Q: The target is a bacterial transcriptional activator domain-containing protein from Streptomyces.

Target sequence: MSRPAQVLALLGVLDEAVGAQRSTDAAVAACGDPGPLPASAAQDCGRVSSTVHRLRTRLRELPLTEGDLREIRTRAERLLAYDQWMVRQSLDLAFAVQRSSRIEAARLQLNGLGRPADELRRLRDALREGVLREYDEAASPSSS

Starting binder: DYHYQVKTIIVEGRTITYLLTHDEDNDEFFVRFIVNRKAYKHRLARDFTEADVEALIRSAIHA

Backbone model:
Amino acid sequence: MSRPAQVLALLGVLDEAVGAQRSTDAAVAACGDPGPLPASAAQDCGRVSSTVHRLRTRLRELPLTEGDLREIRTRAERLLAYDQWMVRQSLDLAFAVQRSSRIEAARLQLNGLGRPADELRRLRDALREGVLREYDEAASPSSS
Amino acid sequence: DYHYQVKTIIVEGRTITYLLTHDEDNDEFFVRFIVNRKAYKHRLARDFTEADVEALIRSAIHA
């Protein structure tokens, strides 16, 4: 697979991953709310967990040969692993009965995805920007 | 690897949300739910059906 084809395939997965961050964030936040677990929030957590799992699988299966693209894949996979971890923590809290002060403090820390979601978006944007710079250099090469 | 599914079922007029976990490495299934302010976790046989989950929930309702 050529470098341009690898970049497009990786961008496709990253675009979907970034697109999934809002729904994942909402699902985590809803499961962290006080009171009874609403059925829709738990179902949303199950749905986003499956989506993130599929995206991680697609990342791992991409036939990347370029070292910089493989590094981007590694970082993206770690960020999606964090998404899964947050969804699992949210489900563990949602299916717990006892609401001790320690459990309540943990619940309050589940305010969504935070910095990892932003980092995933920045990683996608950086890949896209690098492609645009390569096009500009190819169209207007200059001597060093 | 673990797969998580969250499902609902109506048992005796109650809408019960349950978490189905599949441990893919061991091909094992677990169900979790809350009934009457108690949390339950059960291992399911590999060939379980929704009727098996309903029976566990019904038992918990009457515990």

A: All structures and binding outcomes here are predicted by modeling, not measured.

Q: What does D1T/Y4W do to the binder?

A: It ranks far lower than the start. Binder Asp1 only grazes target Arg60, while Tyr4 rests against target Arg88 and Leu91. The mutant has no reliable pose, so contacts cannot show which swap is responsible.

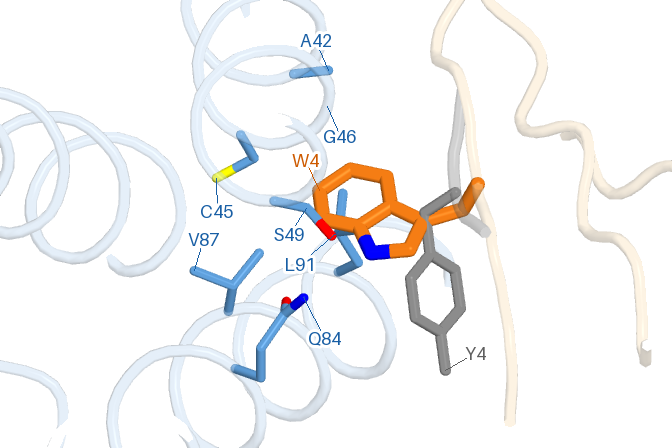
Y4W overlaid on the starting pose, with the old side chain gray, the new one orange and target residues, including Ser49, Gln84 and Leu91, blue. Throughout, dashed lines are the polar contacts of just the one model drawn; a bond that most other predictions lack is treated as absent in the text.

Q: And L19I?

A: Predicted affinity decreases sharply. Leu19, on the binder's second strand, lies against target Leu91 and Phe95. Isoleucine branches closer to the backbone and may fit there poorly, though the mutant's placement is uncertain.

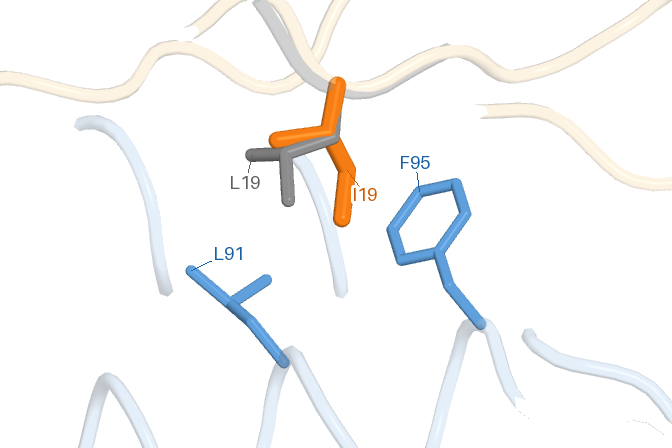
L19I overlaid on the starting pose beside target Leu91 and Phe95.

Q: How does V6Q fare?

A: It is computed to be strongly unfavorable. Val6, on the binder's first strand, meets target Ala42, Gln43 and Gly46. No dependable pose emerges, but a long polar side chain plausibly suits this close approach to a helix less than compact valine.

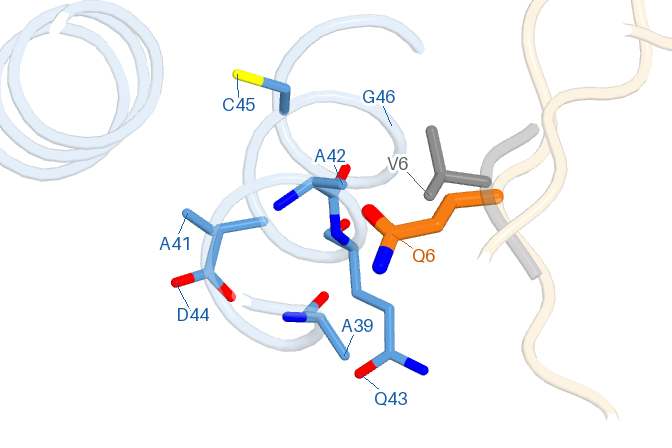
V6Q overlaid on the starting pose near target Ala42, Gln43 and Gly46.

Q: What about D1Q/V6N?

A: This mutant ranks far lower and cannot be placed reliably. Although shorter than glutamine, asparagine still replaces the hydrophobic contact of binder Val6 with an amide. Its effect cannot be separated from that of D1Q.

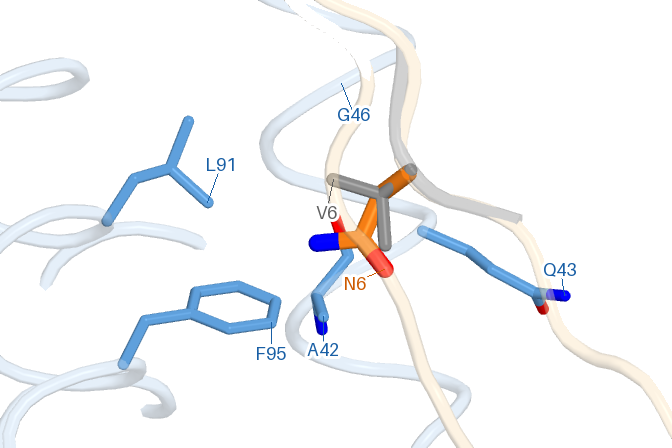
V6N overlaid on the starting pose near target Ala42, Gly46 and Phe95.

Q: What happens with I34Y?

A: It is predicted to be highly deleterious. Ile34, on the binder's third strand, touches target Phe95 and Val97, where a helix gives way to a loop. Tyrosine may be too bulky, but there is no trustworthy pose to confirm that.

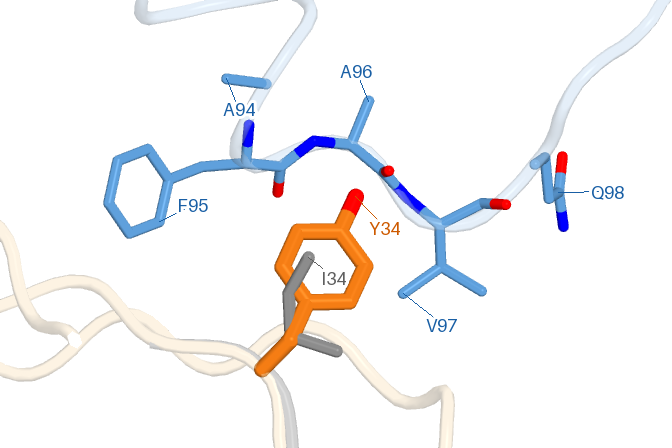
I34Y overlaid on the starting pose beside target Phe95 and Val97.

Q: And Y4R/Y18F?

A: Predicted affinity decreases greatly, and the pose is uncertain. Binder Tyr4 contacts target Arg88, so arginine there might be repelled. Binder Tyr18 only brushes target Phe95, but losing its hydroxyl could also matter.

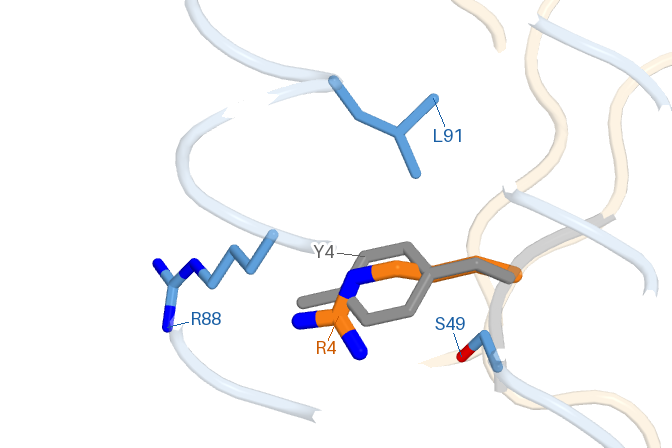
Y4R overlaid on the starting pose near target Ser49, Arg88 and Leu91.

Q: How about V6L/L19E?

A: It ranks far lower, with no convincing pose, so the start remains the best design so far. Leucine may crowd the target helix around Gly46, and glutamate would bring a charge to the target's hydrophobic Leu91 and Phe95.

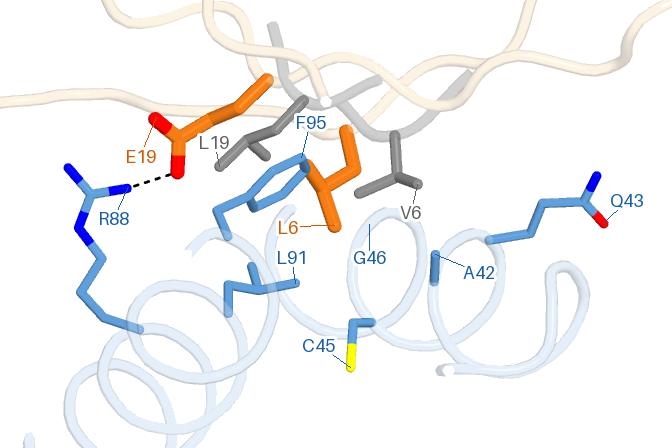
V6L/L19E with target Ala42, Gly46, Leu91 and Phe95.

Q: What does D1M/L19Q do?

A: Predicted affinity increases, making this the best design so far. Where binder Asp1 hardly reaches the target, Met1 lies along its His53, Arg56 and Arg60. Binder Gln19 keeps leucine's contacts with target Leu91 and Phe95, and the backbone of binder Tyr4 gains a hydrogen bond to target Ser49. Methionine's added packing is a plausible cause, but neither swap is isolated.

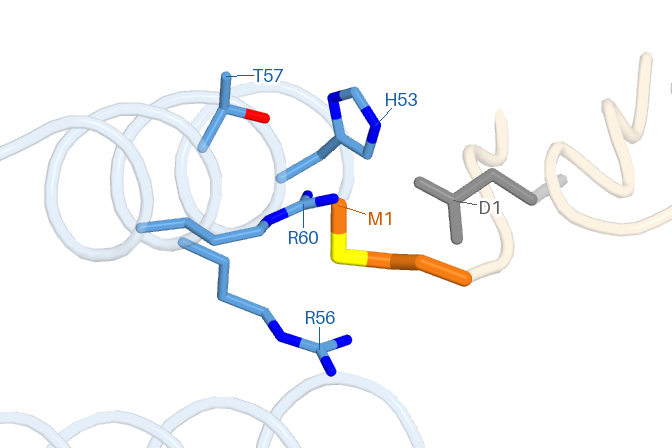
D1M with target His53, Arg56 and Arg60.

Q: From there, what about M1Q/Y2N?

A: The pair is computed to be unfavorable. Binder Gln1 hydrogen-bonds to target His53 and Arg56 but gives up the packing on Arg60. Binder Tyr2 has a backbone hydrogen bond to target Gln84, whereas Asn2 only skims the surface. These losses may outweigh the new bonds.

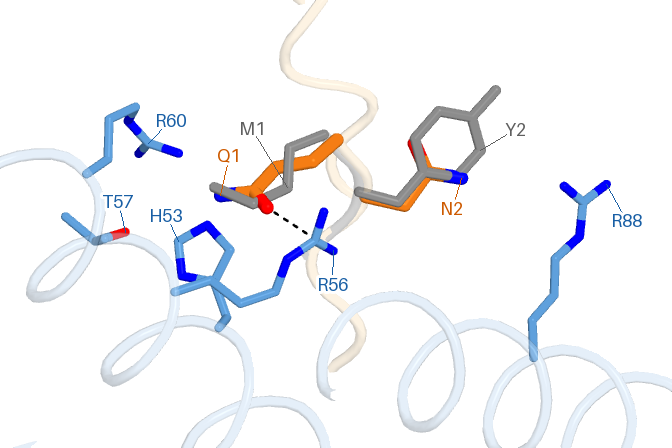
M1Q/Y2N with target His53, Arg56, Arg60 and Arg88.

Q: And Y4D?

A: It ranks higher and is carried forward. Binder Asp4 keeps the backbone hydrogen bond to target Ser49 and the packing against Arg88 and Leu91, and adds a salt bridge with Arg88. Binder Tyr2 also settles against that arginine, while His3 loses a hydrogen bond to target Ser50. Pairing with the positive charge seems worth more here than an aromatic ring.

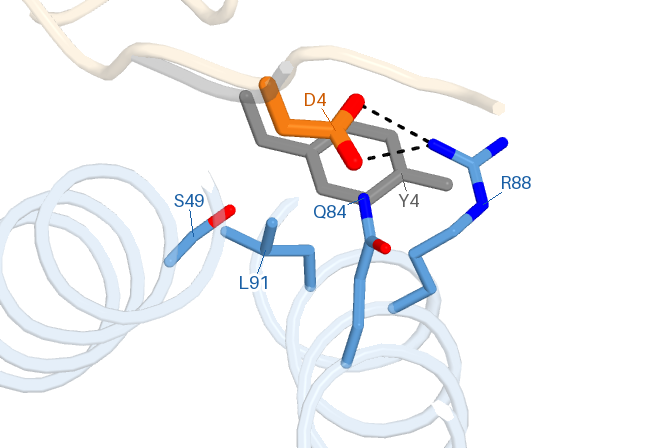
Y4D with target Ser49, Arg88 and Leu91.

Q: How does T17Q compare?

A: It is predicted to be strongly deleterious. Thr17, on the binder's second strand, lightly touches target Ala42, Gln43 and Phe95. Glutamine does likewise and also brushes Ala39. Binder Val6 loses its packing against target Gln43, but these small shifts do not explain so large a drop.

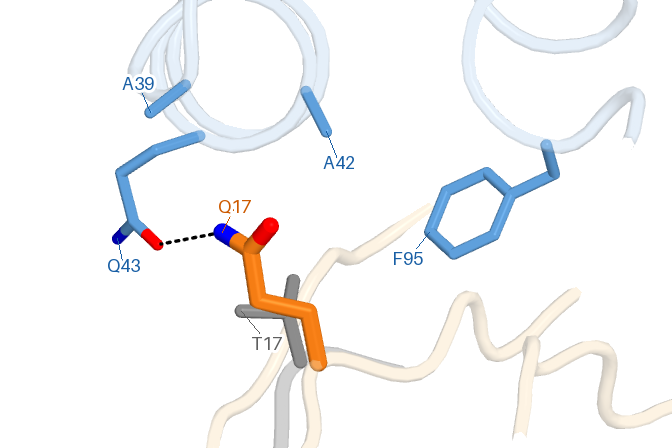
T17Q with target Ala39, Ala42, Gln43 and Phe95.

Q: What about M1R?

A: The swap is predicted to be roughly neutral, and Met1 stays. Binder Arg1 still lies against target Arg56, but loses the packing on His53 and Arg60 and brings positive charge near both arginines. The contacts leave this tolerance unexplained, though the binder's terminal loop may be flexible enough to adjust.

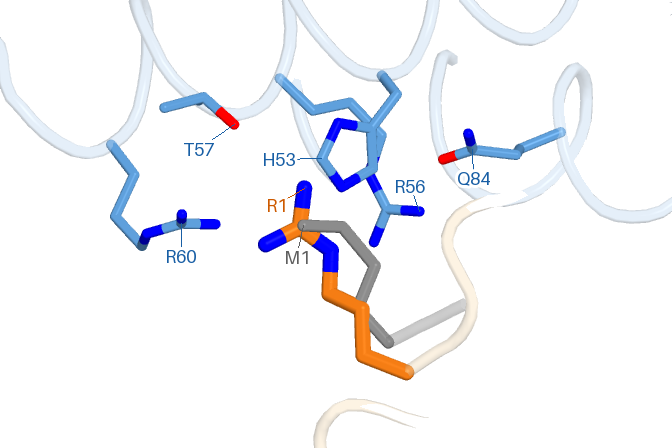
M1R with target His53, Arg56 and Arg60.

Q: And Q19W/I34W?

A: Predicted affinity decreases steeply. Binder Trp19 adds target Asp92 to the existing contacts, and Trp34 adds packing on target Ala96 and hydrogen bonds to the backbone of Phe95 and Ala96. Meanwhile, the backbone bond from binder Asp4 moves from target Ser49 to Ser50. The large rings may gain contacts at the cost of displacing the binder.

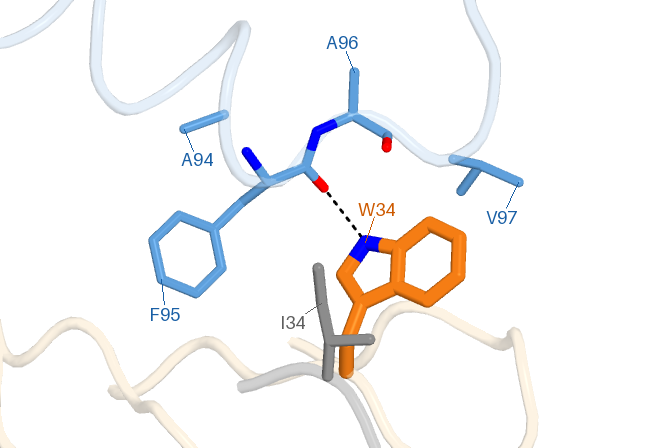
I34W with target Phe95, Ala96 and Val97.

Q: What happens with T17Q/Q19L?

A: It is computed to be favorable and becomes the best design so far. Binder Gln17 remains peripheral, Leu19 meets target Leu91 and Phe95 as glutamine does, and binder Val6 again loses target Gln43. Since T17Q alone ranks far lower, leucine makes the difference when Gln17 is present, probably by matching those hydrophobic partners better. That does not show that Gln17 itself helps.

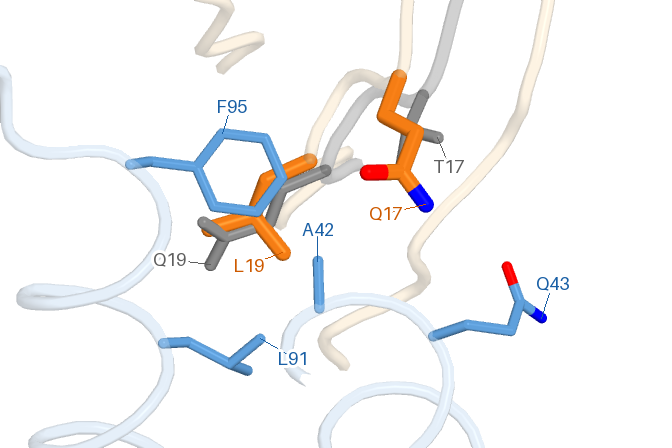
T17Q/Q19L with target Ala42, Gln43, Leu91 and Phe95.

Q: How does M1L/R37E fare?

A: It ranks lower. Binder Met1 now contacts target His53 and Arg56, and Leu1 adds Arg60. Binder position 37, in a loop, just grazes target Val97 with either charge. The contacts offer no clear reason for the decline.

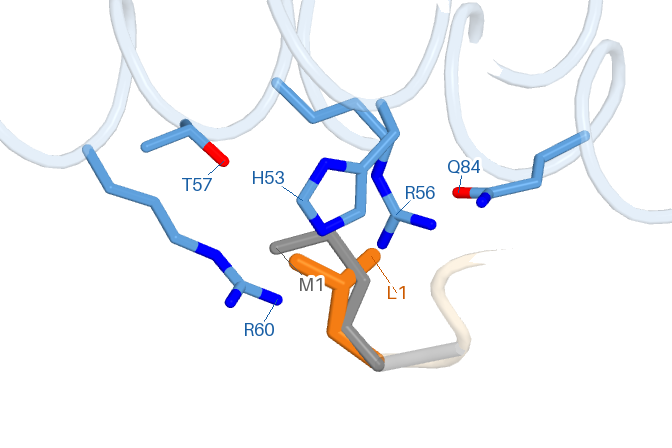
M1L with target His53, Arg56 and Arg60.

Q: What about D4Y/L19Q?

A: Predicted affinity decreases. Binder Tyr4 trades the salt bridge with target Arg88 for a hydrogen bond, Tyr2 loses its hold on that arginine, and Gln19 puts an amide against target Leu91 and Phe95. Binder His3 and Val6 regain contact with target Ser50 and Gln43, respectively, apparently without compensating. This fits the earlier preferences for Asp4 and Leu19.

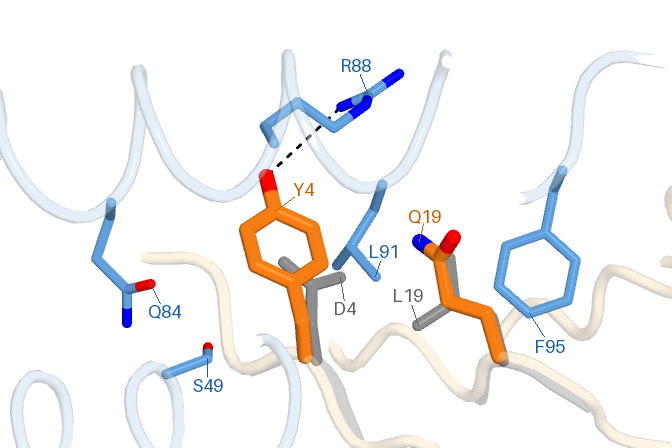
D4Y/L19Q with target Ser49, Arg88, Leu91 and Phe95.

Q: And M1D/R32Q?

A: This mutant ranks far lower. Binder Asp1 replaces methionine's packing with salt bridges to target Arg56 and Arg60, but sits near the target's negative Glu77. On the binder's third strand, Gln32 loses arginine's salt bridge with target Asp92 and scarcely reaches Phe95. Either swap could account for the drop.

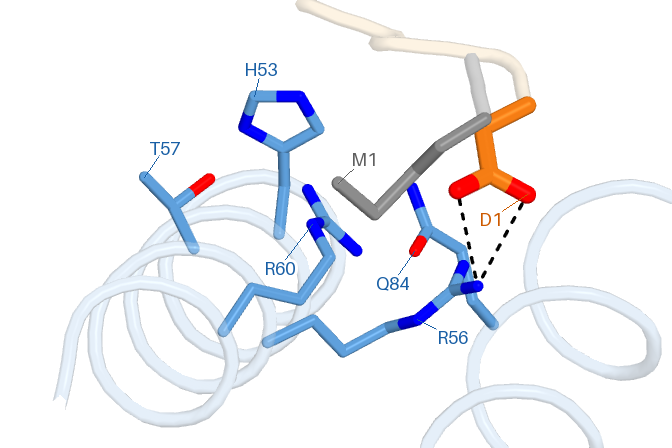
M1D with target His53, Arg56 and Arg60.

Q: Which design ranks highest overall?

A: The one carrying D1M/Y4D/T17Q relative to the start. It ranks far higher than the starting binder, and its interface is predicted with confidence.

Its sequence: MYHDQVKTIIVEGRTIQYLLTHDEDNDEFFVRFIVNRKAYKHRLARDFTEADVEALIRSAIHA

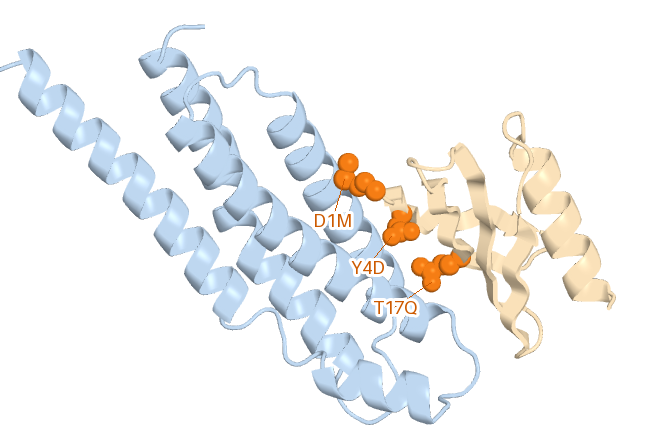
The whole complex, with the target pale blue, the binder pale orange and the D1M/Y4D/T17Q side chains as orange spheres.

Q: What does this target want from a binder?

A: The predictions favor modestly sized hydrophobic side chains around target Phe95. Binder Val6, Leu19 and Ile34 all touch it, with Val6 also covering target Ala42 and Gly46, Leu19 covering Leu91, and Ile34 covering Val97.

Beside that patch, they favor complementary charges: binder Asp4 against target Arg88 and, less certainly, binder Arg32 against target Asp92. The backbones of binder Tyr2 and Asp4 hydrogen-bond to target Gln84 and Ser49, respectively, while binder Met1, His3 and Glu24 gather around target His53. A long, flexible side chain appears to suit position 1, where methionine and arginine rank about equally.

The predictions argue against polar side chains at binder position 6, isoleucine or glutamine in place of Leu19, and large aromatics at 34. Extra contacts alone are a poor guide, since several mutants add them and still rank lower.